The target is a type II toxin-antitoxin system VapC family toxin from Planctomycetota.

Target sequence: MTPAFVLDSSVTMAWCFGDEFTPATAKLQDQLIDAAAIVPPHWPLEVINVLRTAEKRRRISVADSQLFVQSLRASAIQIDDGFSNQAFDHCFALCRAHGLTSYDAAYLELALRQQLPLASLDDDLRRVAKQLGVKVLGK

Starting minibinder sequence: DENMKYFFLKLIDDDGDIYYAQFIVQDKDNDGKWTVAWKHAVVEKKDGAKVNLDLDIDVDVVDGKFKLDIEIKVFDKDGNYIKTVTATVLK

The two are predicted to dock like this:
């Protein structure tokens, strides 16, 4: 299925935590019924990291984390496998030009390369995306 | 695992406002009685009004499928009742 947007981990985690559940992020979750999202290859590691941190802080139980992971696996989320030398160079340039982490730059590079909107709650990433003409979603 | 299930549902009321509900149901004692472990609901009102929601779910199992009776009570920011939105879903 053709992806409709690039999915940042911040929007992903908003689906998991009730105090971060909003109409804007819920609408994106609903779109995965009929469309796909695309993520960079490190997205699964970011999700794991946030979930483990939340478990250690007792924000979520291990059982609830496991259910959330199952729901993500059932969702139409595609992992980008097109990280070429050119994508590497573009990510590196984005980091230098805009002060982004490599993790954030990978989301933005993917959105630019695929000509897709970027769904993110990260204000710095959203600001840079807008500067580069990338439509931002999630708020 | 098989004693817990996650749901994400969309409800549309007669005014065209869209409600999203997410919740986990569980059978703690493996006795066939399912209860709600946690739940959240949100709405984007067409008129932009801020409201508070009270989500209630009644869970049953019918022919190996979940029967979910969803009730969302809507209150304005001052706590006044506005309306109730309901749905029954078989999954």
């Amino acid at each position: 299925m053709t992806p409709a947007f690039v999915l940042d981990s911040s929007v992903t985690m908003a689906w998991c935590f009730g105090d971060e559940f909003t109409p804007a992020t819920a609408k994106l979750q609903d779109q995965l019924i009929d469309a796909a999202a695309i993520v960079p290859p490190h997205w699964p590691l970011e999700v794991i990291n946030v979930l483990r941190t939340a478990e250690k802080r007792r924000r979520i139980s291990v059982a609830d984390s496991q259910l959330f992971v199952q729901s993500l696996r059932a969702s139409a989320i595609q992992i980008d496998d097109g990280f070429s030398n050119q994508a590497f160079d573009h990510c590196f340039a984005l980091c230098r030009a805009h002060g982004l982490t490599s993790y954030d730059a990978a989301y933005l590079e993917l959105a630019l390369r695929q000509q897709l909107p970027l769904a993110s709650l990260d204000d710095d990433l959203r600001r840079v995306a807008k500067q580069l003409g990338v439509k931002v979603l999630g708020k | 695992d098989e004693n817990m299930k996650y749901f994400f549902l969309k409800l549309i009321d007669d005014d065209g406002d869209i409600y999203y509900a997410q919740f986990i149901v569980q059978d703690k004692d493996n006795d066939g009685k399912w209860t709600v472990a946690w739940k959240h609901a949100v709405v984007e009102k067409k008129d932009g009004a801020k409201v508070n929601l009270d989500l209630d779910i009644d869970v049953d199992v019918v022919d190996g499928k979940f029967k979910l009776d969803i009730e969302i009570k809507v209150f304005d920011k001052d706590g006044n009742y506005i309306k109730t939105v309901t749905a029954t879903v078989l999954k």

All structures and binding changes described here are computational predictions, not experimental observations.

## Candidate 1

Problem: What do Q22H and E44L, on the binder's second and fourth strands, do to the starting design?

Solution: Predicted affinity falls sharply. The binder's Gln22 originally hydrogen-bonds to the backbone of target Trp15 and rests against target Phe21, while its Glu44 only grazes target Pro23. Histidine may not reproduce the amide's bonding geometry, but the candidate cannot be placed reliably, so its new contacts are unknown.

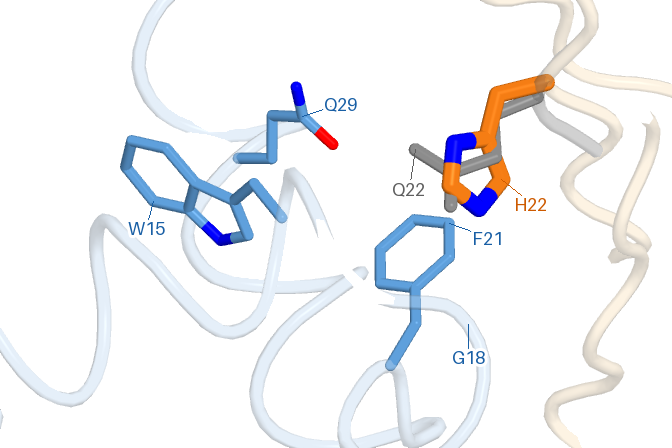
Q22H beside target Trp15, Gly18, Phe21 and Gln29, with the old side chain gray, the new one orange and target residues blue. Only one of the repeated predictions is pictured each time, with dashes for its possible hydrogen bonds; the text goes by what most predictions agree on, which may be fewer bonds.

## Candidate 2

Problem: How does the starting design respond to Y6F and K10I, both on its first strand?

Solution: The pair is predicted to impair binding severely. The binder's Tyr6 hydrogen-bonds to target Gln29, and its Lys10 forms a salt bridge with target Asp30. The new hydrophobic side chains can make neither interaction. With no dependable model of the complex, either loss could be responsible.

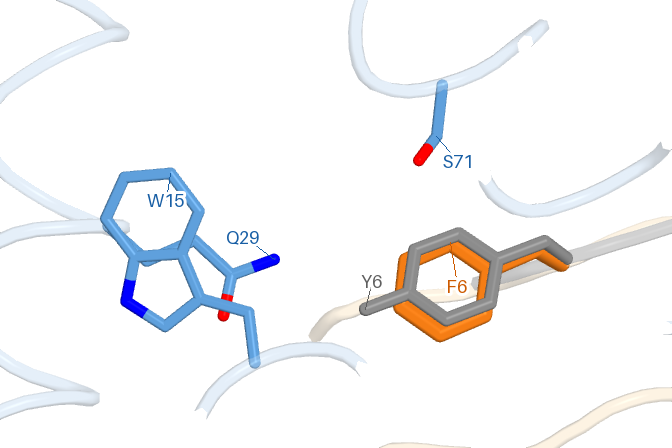
Y6F, overlaid on the earlier pose, near target Trp15, Gln29 and Ser71.

## Candidate 3

Problem: What happens with F8Y on the first strand and I24D on the second?

Solution: This candidate comes out far behind in the prediction, with no clear binding mode. The binder's Phe8 lies against target Phe21, Ala26, Gln29 and Asp30, and its Ile24 against target Asp64 and Leu67. The added hydroxyl may crowd the first site, while aspartate would bring like charges together at the second.

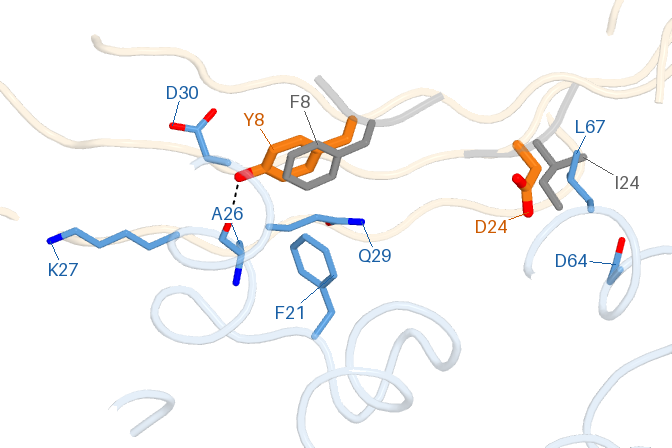
F8Y and I24D with target Phe21, Ala26, Gln29, Asp30, Asp64 and Leu67.

## Candidate 4

Problem: How do Y20A, Q22E and I24S, all along the second strand, affect binding?

Solution: Predicted affinity decreases greatly, and the binder's placement becomes uncertain. Its Tyr20 covers target Phe21, Ala26, Lys27 and Asp30, a surface alanine is too small to span. Serine likewise offers target Leu67 less than isoleucine does, and glutamate cannot donate glutamine's hydrogen bond to the target backbone. Any of these could contribute.

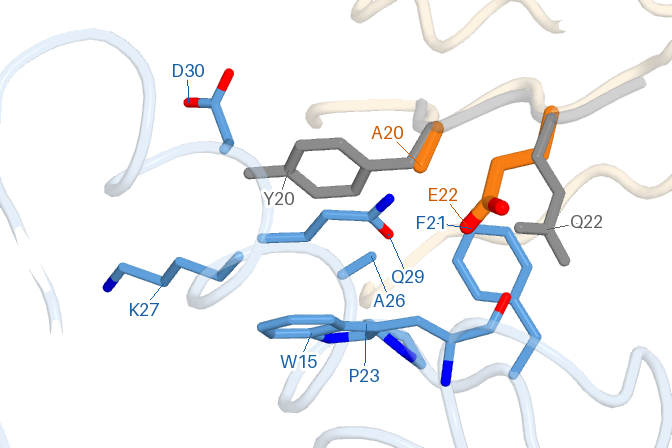
Q22E and Y20A, overlaid on the earlier pose, near target Trp15, Phe21, Ala26, Lys27 and Asp30.

## Candidate 5

Problem: What follows from Y6K and F8P on the first strand, with W38F in a loop?

Solution: The candidate is predicted to bind much more weakly, and no trustworthy arrangement emerges. The binder loses the rings facing target Ser71 and Ala26, and proline, lacking a backbone NH, may disrupt the strand itself. The binder's Trp38 makes only glancing contact with target Cys16 at this stage.

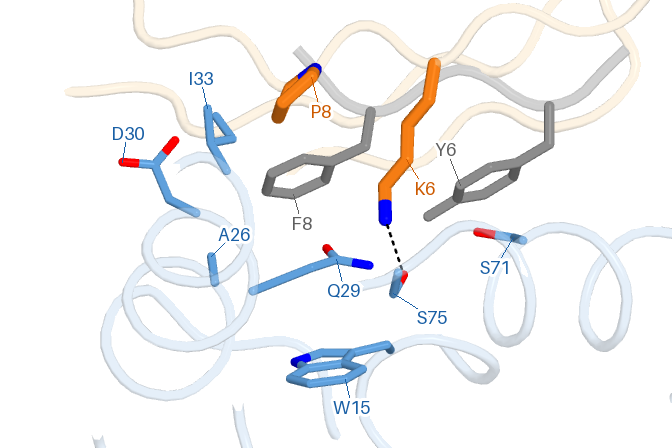
F8P and Y6K with target Ala26, Gln29, Asp30 and Ser71.

## Candidate 6

Problem: How does F8S fare alongside H40L on the fourth strand?

Solution: Predicted affinity falls steeply. Serine probably leaves a gap where the binder's Phe8 meets the target helix bearing Ala26 and Asp30. Leucine replaces the binder's polar His40 beside target Gly18 and cannot hydrogen-bond to the backbone there. The modelled complex is too uncertain to separate these effects.

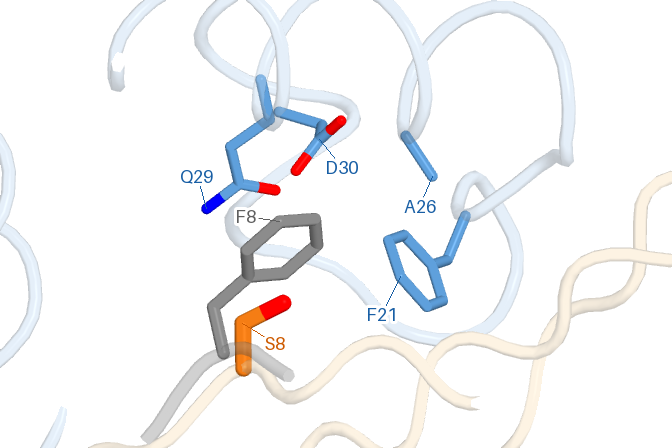
F8S, overlaid on the earlier pose, near target Phe21, Ala26, Gln29 and Asp30.

## Candidate 7

Problem: What is the effect of Q22N together with N52K on the fifth strand?

Solution: This candidate comes out behind the starting design in the prediction. Asparagine keeps the amide that binder Gln22 offers to target Trp15, but is one carbon shorter. Binder Asn52 has no lasting contact with the target. The new placement is unreliable, and the contacts do not explain the decline.

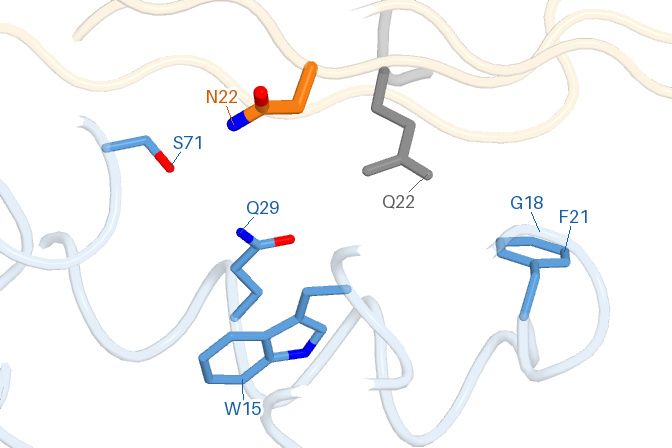
Q22N with target Trp15, Gly18, Phe21, Gln29 and Ser71.

## Candidate 8

Problem: What happens when F8L and Q22V place aliphatic side chains on the first two strands?

Solution: They are predicted to impair binding greatly, leaving the docking unresolved. Leucine is hydrophobic but lacks the flat face that binder Phe8 presents to the target. Valine's side chain cannot hydrogen-bond to the backbone of target Trp15. Hydrophobicity alone appears insufficient for at least one of these positions.

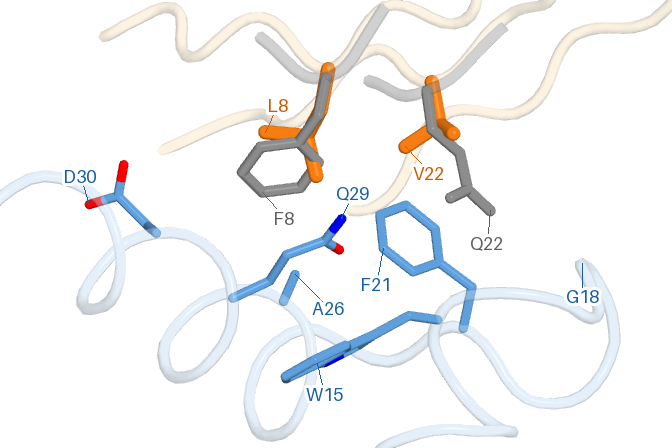
F8L and Q22V, overlaid on the earlier pose, near target Trp15, Phe21, Ala26, Gln29 and Asp30.

## Candidate 9

Problem: How does the binder take to larger side chains, F8W on the first strand and V43L on the fourth?

Solution: Predicted affinity decreases markedly, and the model settles on no convincing complex. Binder Val43 only brushes target Pro23, so suspicion falls on position 8. Tryptophan may be too bulky for the space beside target Ala26 and Gln29, though an indirect effect of leucine remains possible.

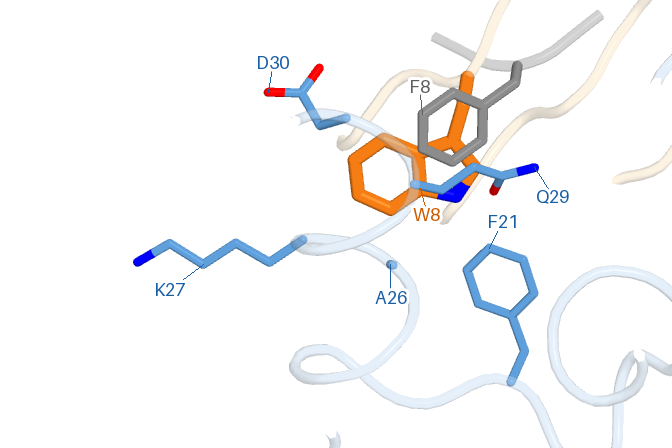
F8W with target Phe21, Ala26, Lys27, Gln29 and Asp30.

## Candidate 10

Problem: What comes of the loop substitutions D1E and W38Y, plus V42T on the fourth strand?

Solution: The candidate is predicted to bind far more weakly, in an uncertain orientation. Binder Asp1 and Trp38 have little or no target contact, but binder Val42 nestles against target Phe21, Thr22 and Pro23. Threonine swaps a methyl for a hydroxyl, which may suit this largely nonpolar patch poorly.

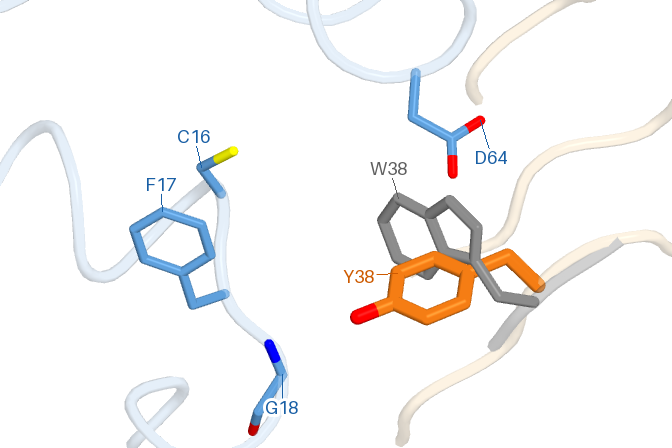
W38Y, overlaid on the earlier pose, near target Cys16, Phe17, Gly18 and Asp64.

## Candidate 11

Problem: What do D1G at the binder's N-terminus and F8H on its first strand do?

Solution: Predicted affinity falls a long way, and the new contacts cannot be established. Since binder Asp1 does not steadily engage the target, F8H is the likelier cause. Histidine keeps a flat ring, but a smaller, more polar one that may fit less well against target Ala26.

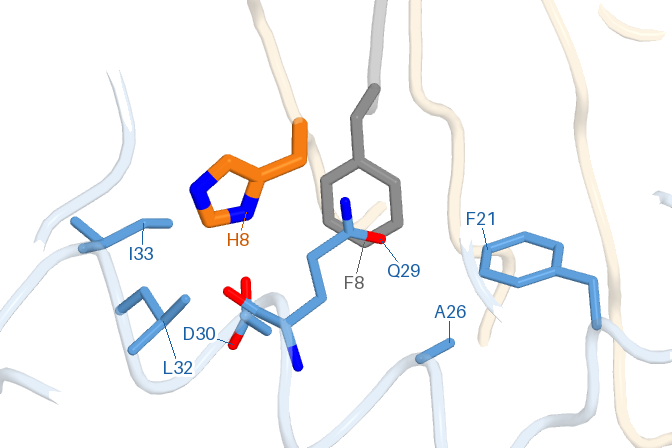
F8H with target Phe21, Ala26, Gln29 and Asp30.

## Candidate 12

Problem: How does Y6F fare when paired with E44D on the fourth strand?

Solution: Predicted affinity rises. Binder Phe6 gives up the hydrogen bond to target Gln29 but stays against target Ser71, and the shorter binder Asp44 settles onto target Pro23. Binder Gln22 now hydrogen-bonds to target Gln29, perhaps compensating, and binder Trp38 reaches target Phe68. Meanwhile, binder Phe8 and Tyr20 lose contact with target Phe21, and binder Lys10 keeps its salt bridge but sits less snugly against target Asp30.

Neither substitution can be credited alone, but Y6F is evidently tolerated here, which points toward K10I in candidate 2. Both substitutions carry forward in the best design so far.

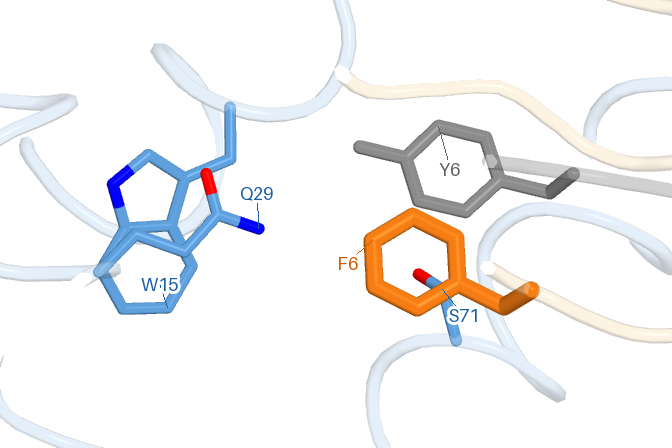
Y6F with target Trp15, Gln29 and Ser71.

## Candidate 13

Problem: What do K10E on the first strand and A41N and V42A on the fourth do to the best design so far?

Solution: They are predicted to impair binding heavily, with no credible docked structure. Glutamate would turn the salt bridge with target Asp30 into repulsion, and alanine at binder position 42 would cover less of target Phe21, Thr22 and Pro23. Binder Ala41 only skims target Phe21, so its role is less clear.

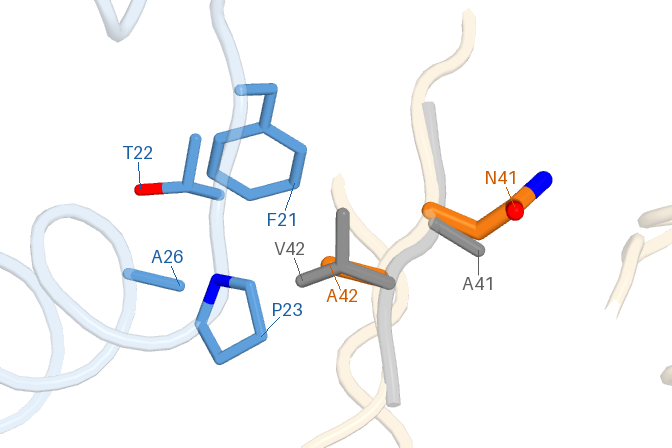
V42A and A41N, overlaid on the earlier pose, near target Phe21, Thr22, Pro23 and Ala26.

## Candidate 14

Problem: What happens when F8Y is combined with V42M on the fourth strand?

Solution: This candidate comes out far behind the best design so far in the prediction, and its placement is doubtful. Binder Phe8 adjoins target Gln29 and Asp30, where a hydroxyl may not fit. Long, flexible methionine may also match target Phe21, Thr22 and Pro23 less well than compact valine.

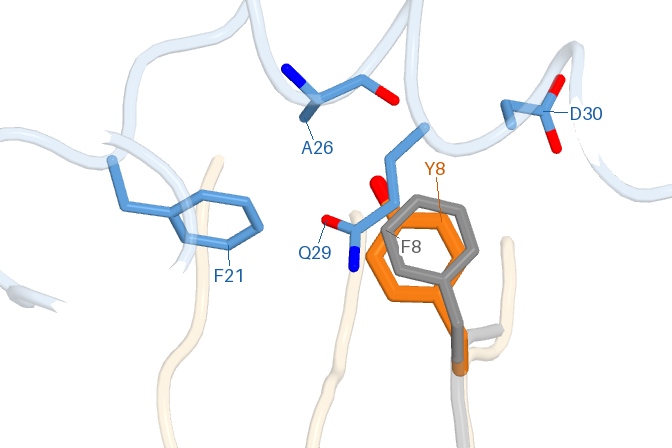
F8Y, overlaid on the earlier pose, near target Phe21, Ala26, Gln29 and Asp30.

## Candidate 15

Problem: How do D14E in a loop and A41I on the fourth strand affect binding?

Solution: Predicted affinity increases. Binder position 14 still has no regular target contact, and binder Ile41, like alanine, only grazes target Phe21, so local contacts do not explain the gain. Elsewhere, binder Lys10 closes back onto target Asp30 and binder Trp38 meets target Ser71. Isoleucine favors strands and might steady the sheet. Both substitutions join the best design so far.

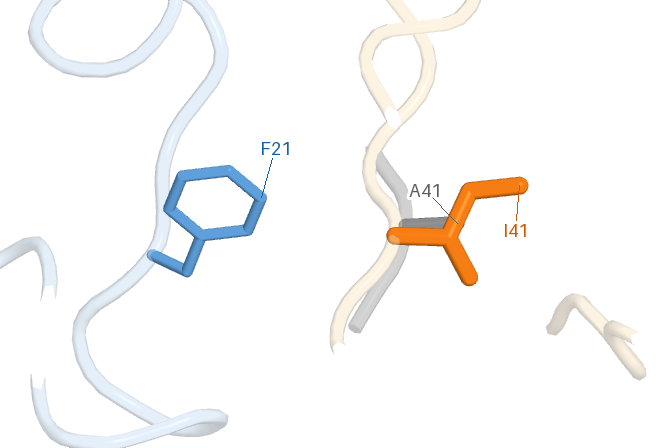
A41I beside target Phe21.

## Candidate 16

Problem: What is the result of F23M on the second strand and W38M in a loop?

Solution: The candidate is predicted to bind more weakly, and neither substitution is kept. Binder Trp38 spans target Asp64, Leu67, Phe68 and Ser71, whereas methionine finds no steady contact in this candidate. Binder Phe6 also loses touch with target Ala74. Binder position 23 stays clear of the target, but changing it could shift the sheet and thus the loop.

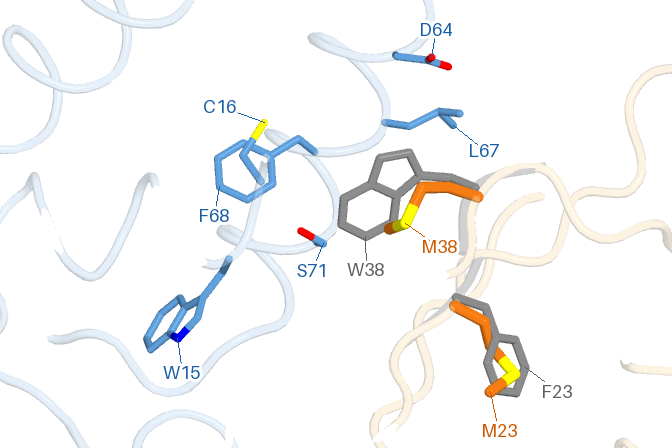
W38M and F23M with target Asp64, Leu67, Phe68 and Ser71.

## Candidate 17

Problem: How does the best design so far respond to F8K on the first strand and A37F on the third?

Solution: Predicted affinity decreases sharply, leaving the binding mode undefined. Lysine might pair with target Asp30, but it removes the binder ring lying across target Ala26, Gln29 and Asp30. Binder Ala37 lightly touches target Leu67, and a bulky replacement could disturb that area or the binder's fold.

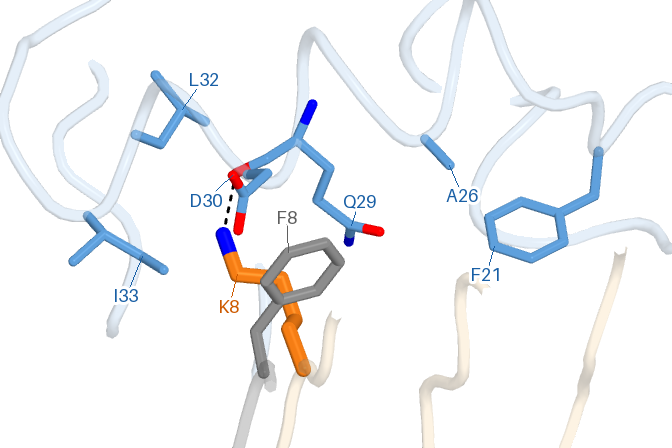
F8K with target Phe21, Ala26, Gln29 and Asp30.

## Candidate 18

Problem: What happens with Q22N on the second strand, W38M in a loop and H40N on the fourth strand?

Solution: Together they are predicted to improve binding, and all are kept. Binder Asn40 retains histidine's hydrogen bond to the backbone of target Gly18 and adds one to that of target Trp15. Binder Asn22 preserves its bonds to target Trp15 and Gln29, leaning on Gln29 instead of Phe21. Binder Met38 now lies against target Asp64, Leu67 and Phe68.

Elsewhere, binder Tyr20 regains target Phe21 and binder Asp44 forms a salt bridge with target Lys27, while binder Phe6 and Lys10 lose packing with target Ala74 and Asp30, respectively. Q22N and W38M each appeared in a candidate with lower predicted affinity, so their value seems to depend on context. H40N may make the difference, but is never tested alone.

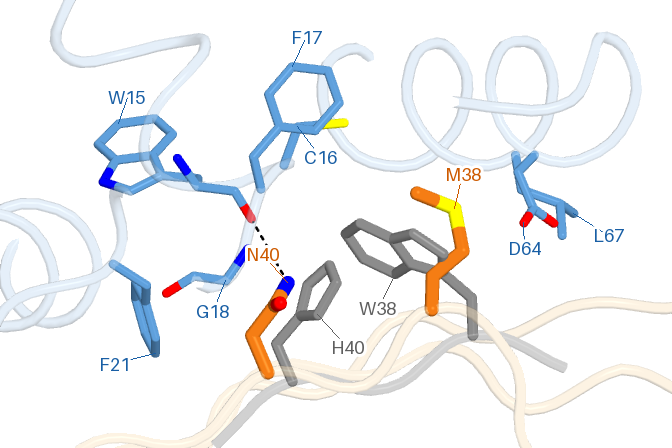
W38M and H40N with target Trp15, Gly18, Phe21, Asp64 and Leu67.

## What the target wants

Candidate 18 is the best design overall, carrying Y6F, D14E, Q22N, W38M, H40N, A41I and E44D. It is predicted to bind far more tightly than the starting design, with a confidently modelled interface.

Final sequence: DENMKFFFLKLIDEDGDIYYANFIVQDKDNDGKWTVAMKNIVVDKKDGAKVNLDLDIDVDVVDGKFKLDIEIKVFDKDGNYIKTVTATVLK

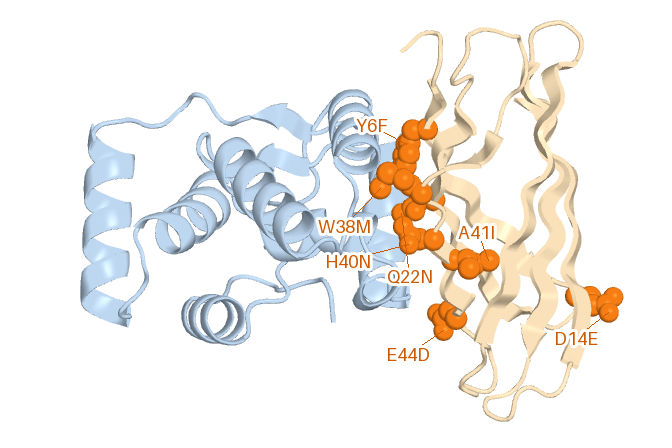
The whole final complex, with the target pale blue, the binder pale orange and side chains that differ from the start as orange spheres.

The predictions favor a sheet that combines fitted hydrophobic side chains with short amides. Binder Phe8 and Tyr20 lay their rings along the target helix around Ala26, and compact binder Val42 meets target Phe21, Thr22 and Pro23. Binder Phe6 covers target Ser71, while binder Met4, Ile24, Gln26 and Met38 gather around target Leu67.

On the polar side, the predictions favor asparagines at binder positions 22 and 40, bonding to the target backbone at Trp15 and, for Asn40, Gly18. Binder Asn22 also bonds to target Gln29, and acidic binder Asp44 complements target Lys27.

They disfavor replacing binder Phe8 or Val42, shrinking binder Tyr20, making binder position 24 polar, or removing the positive charge at binder position 10 near target Asp30. Because every candidate combines substitutions, these are inferred preferences, best supported for Phe8, where every replacement tried accompanies a large fall in predicted affinity.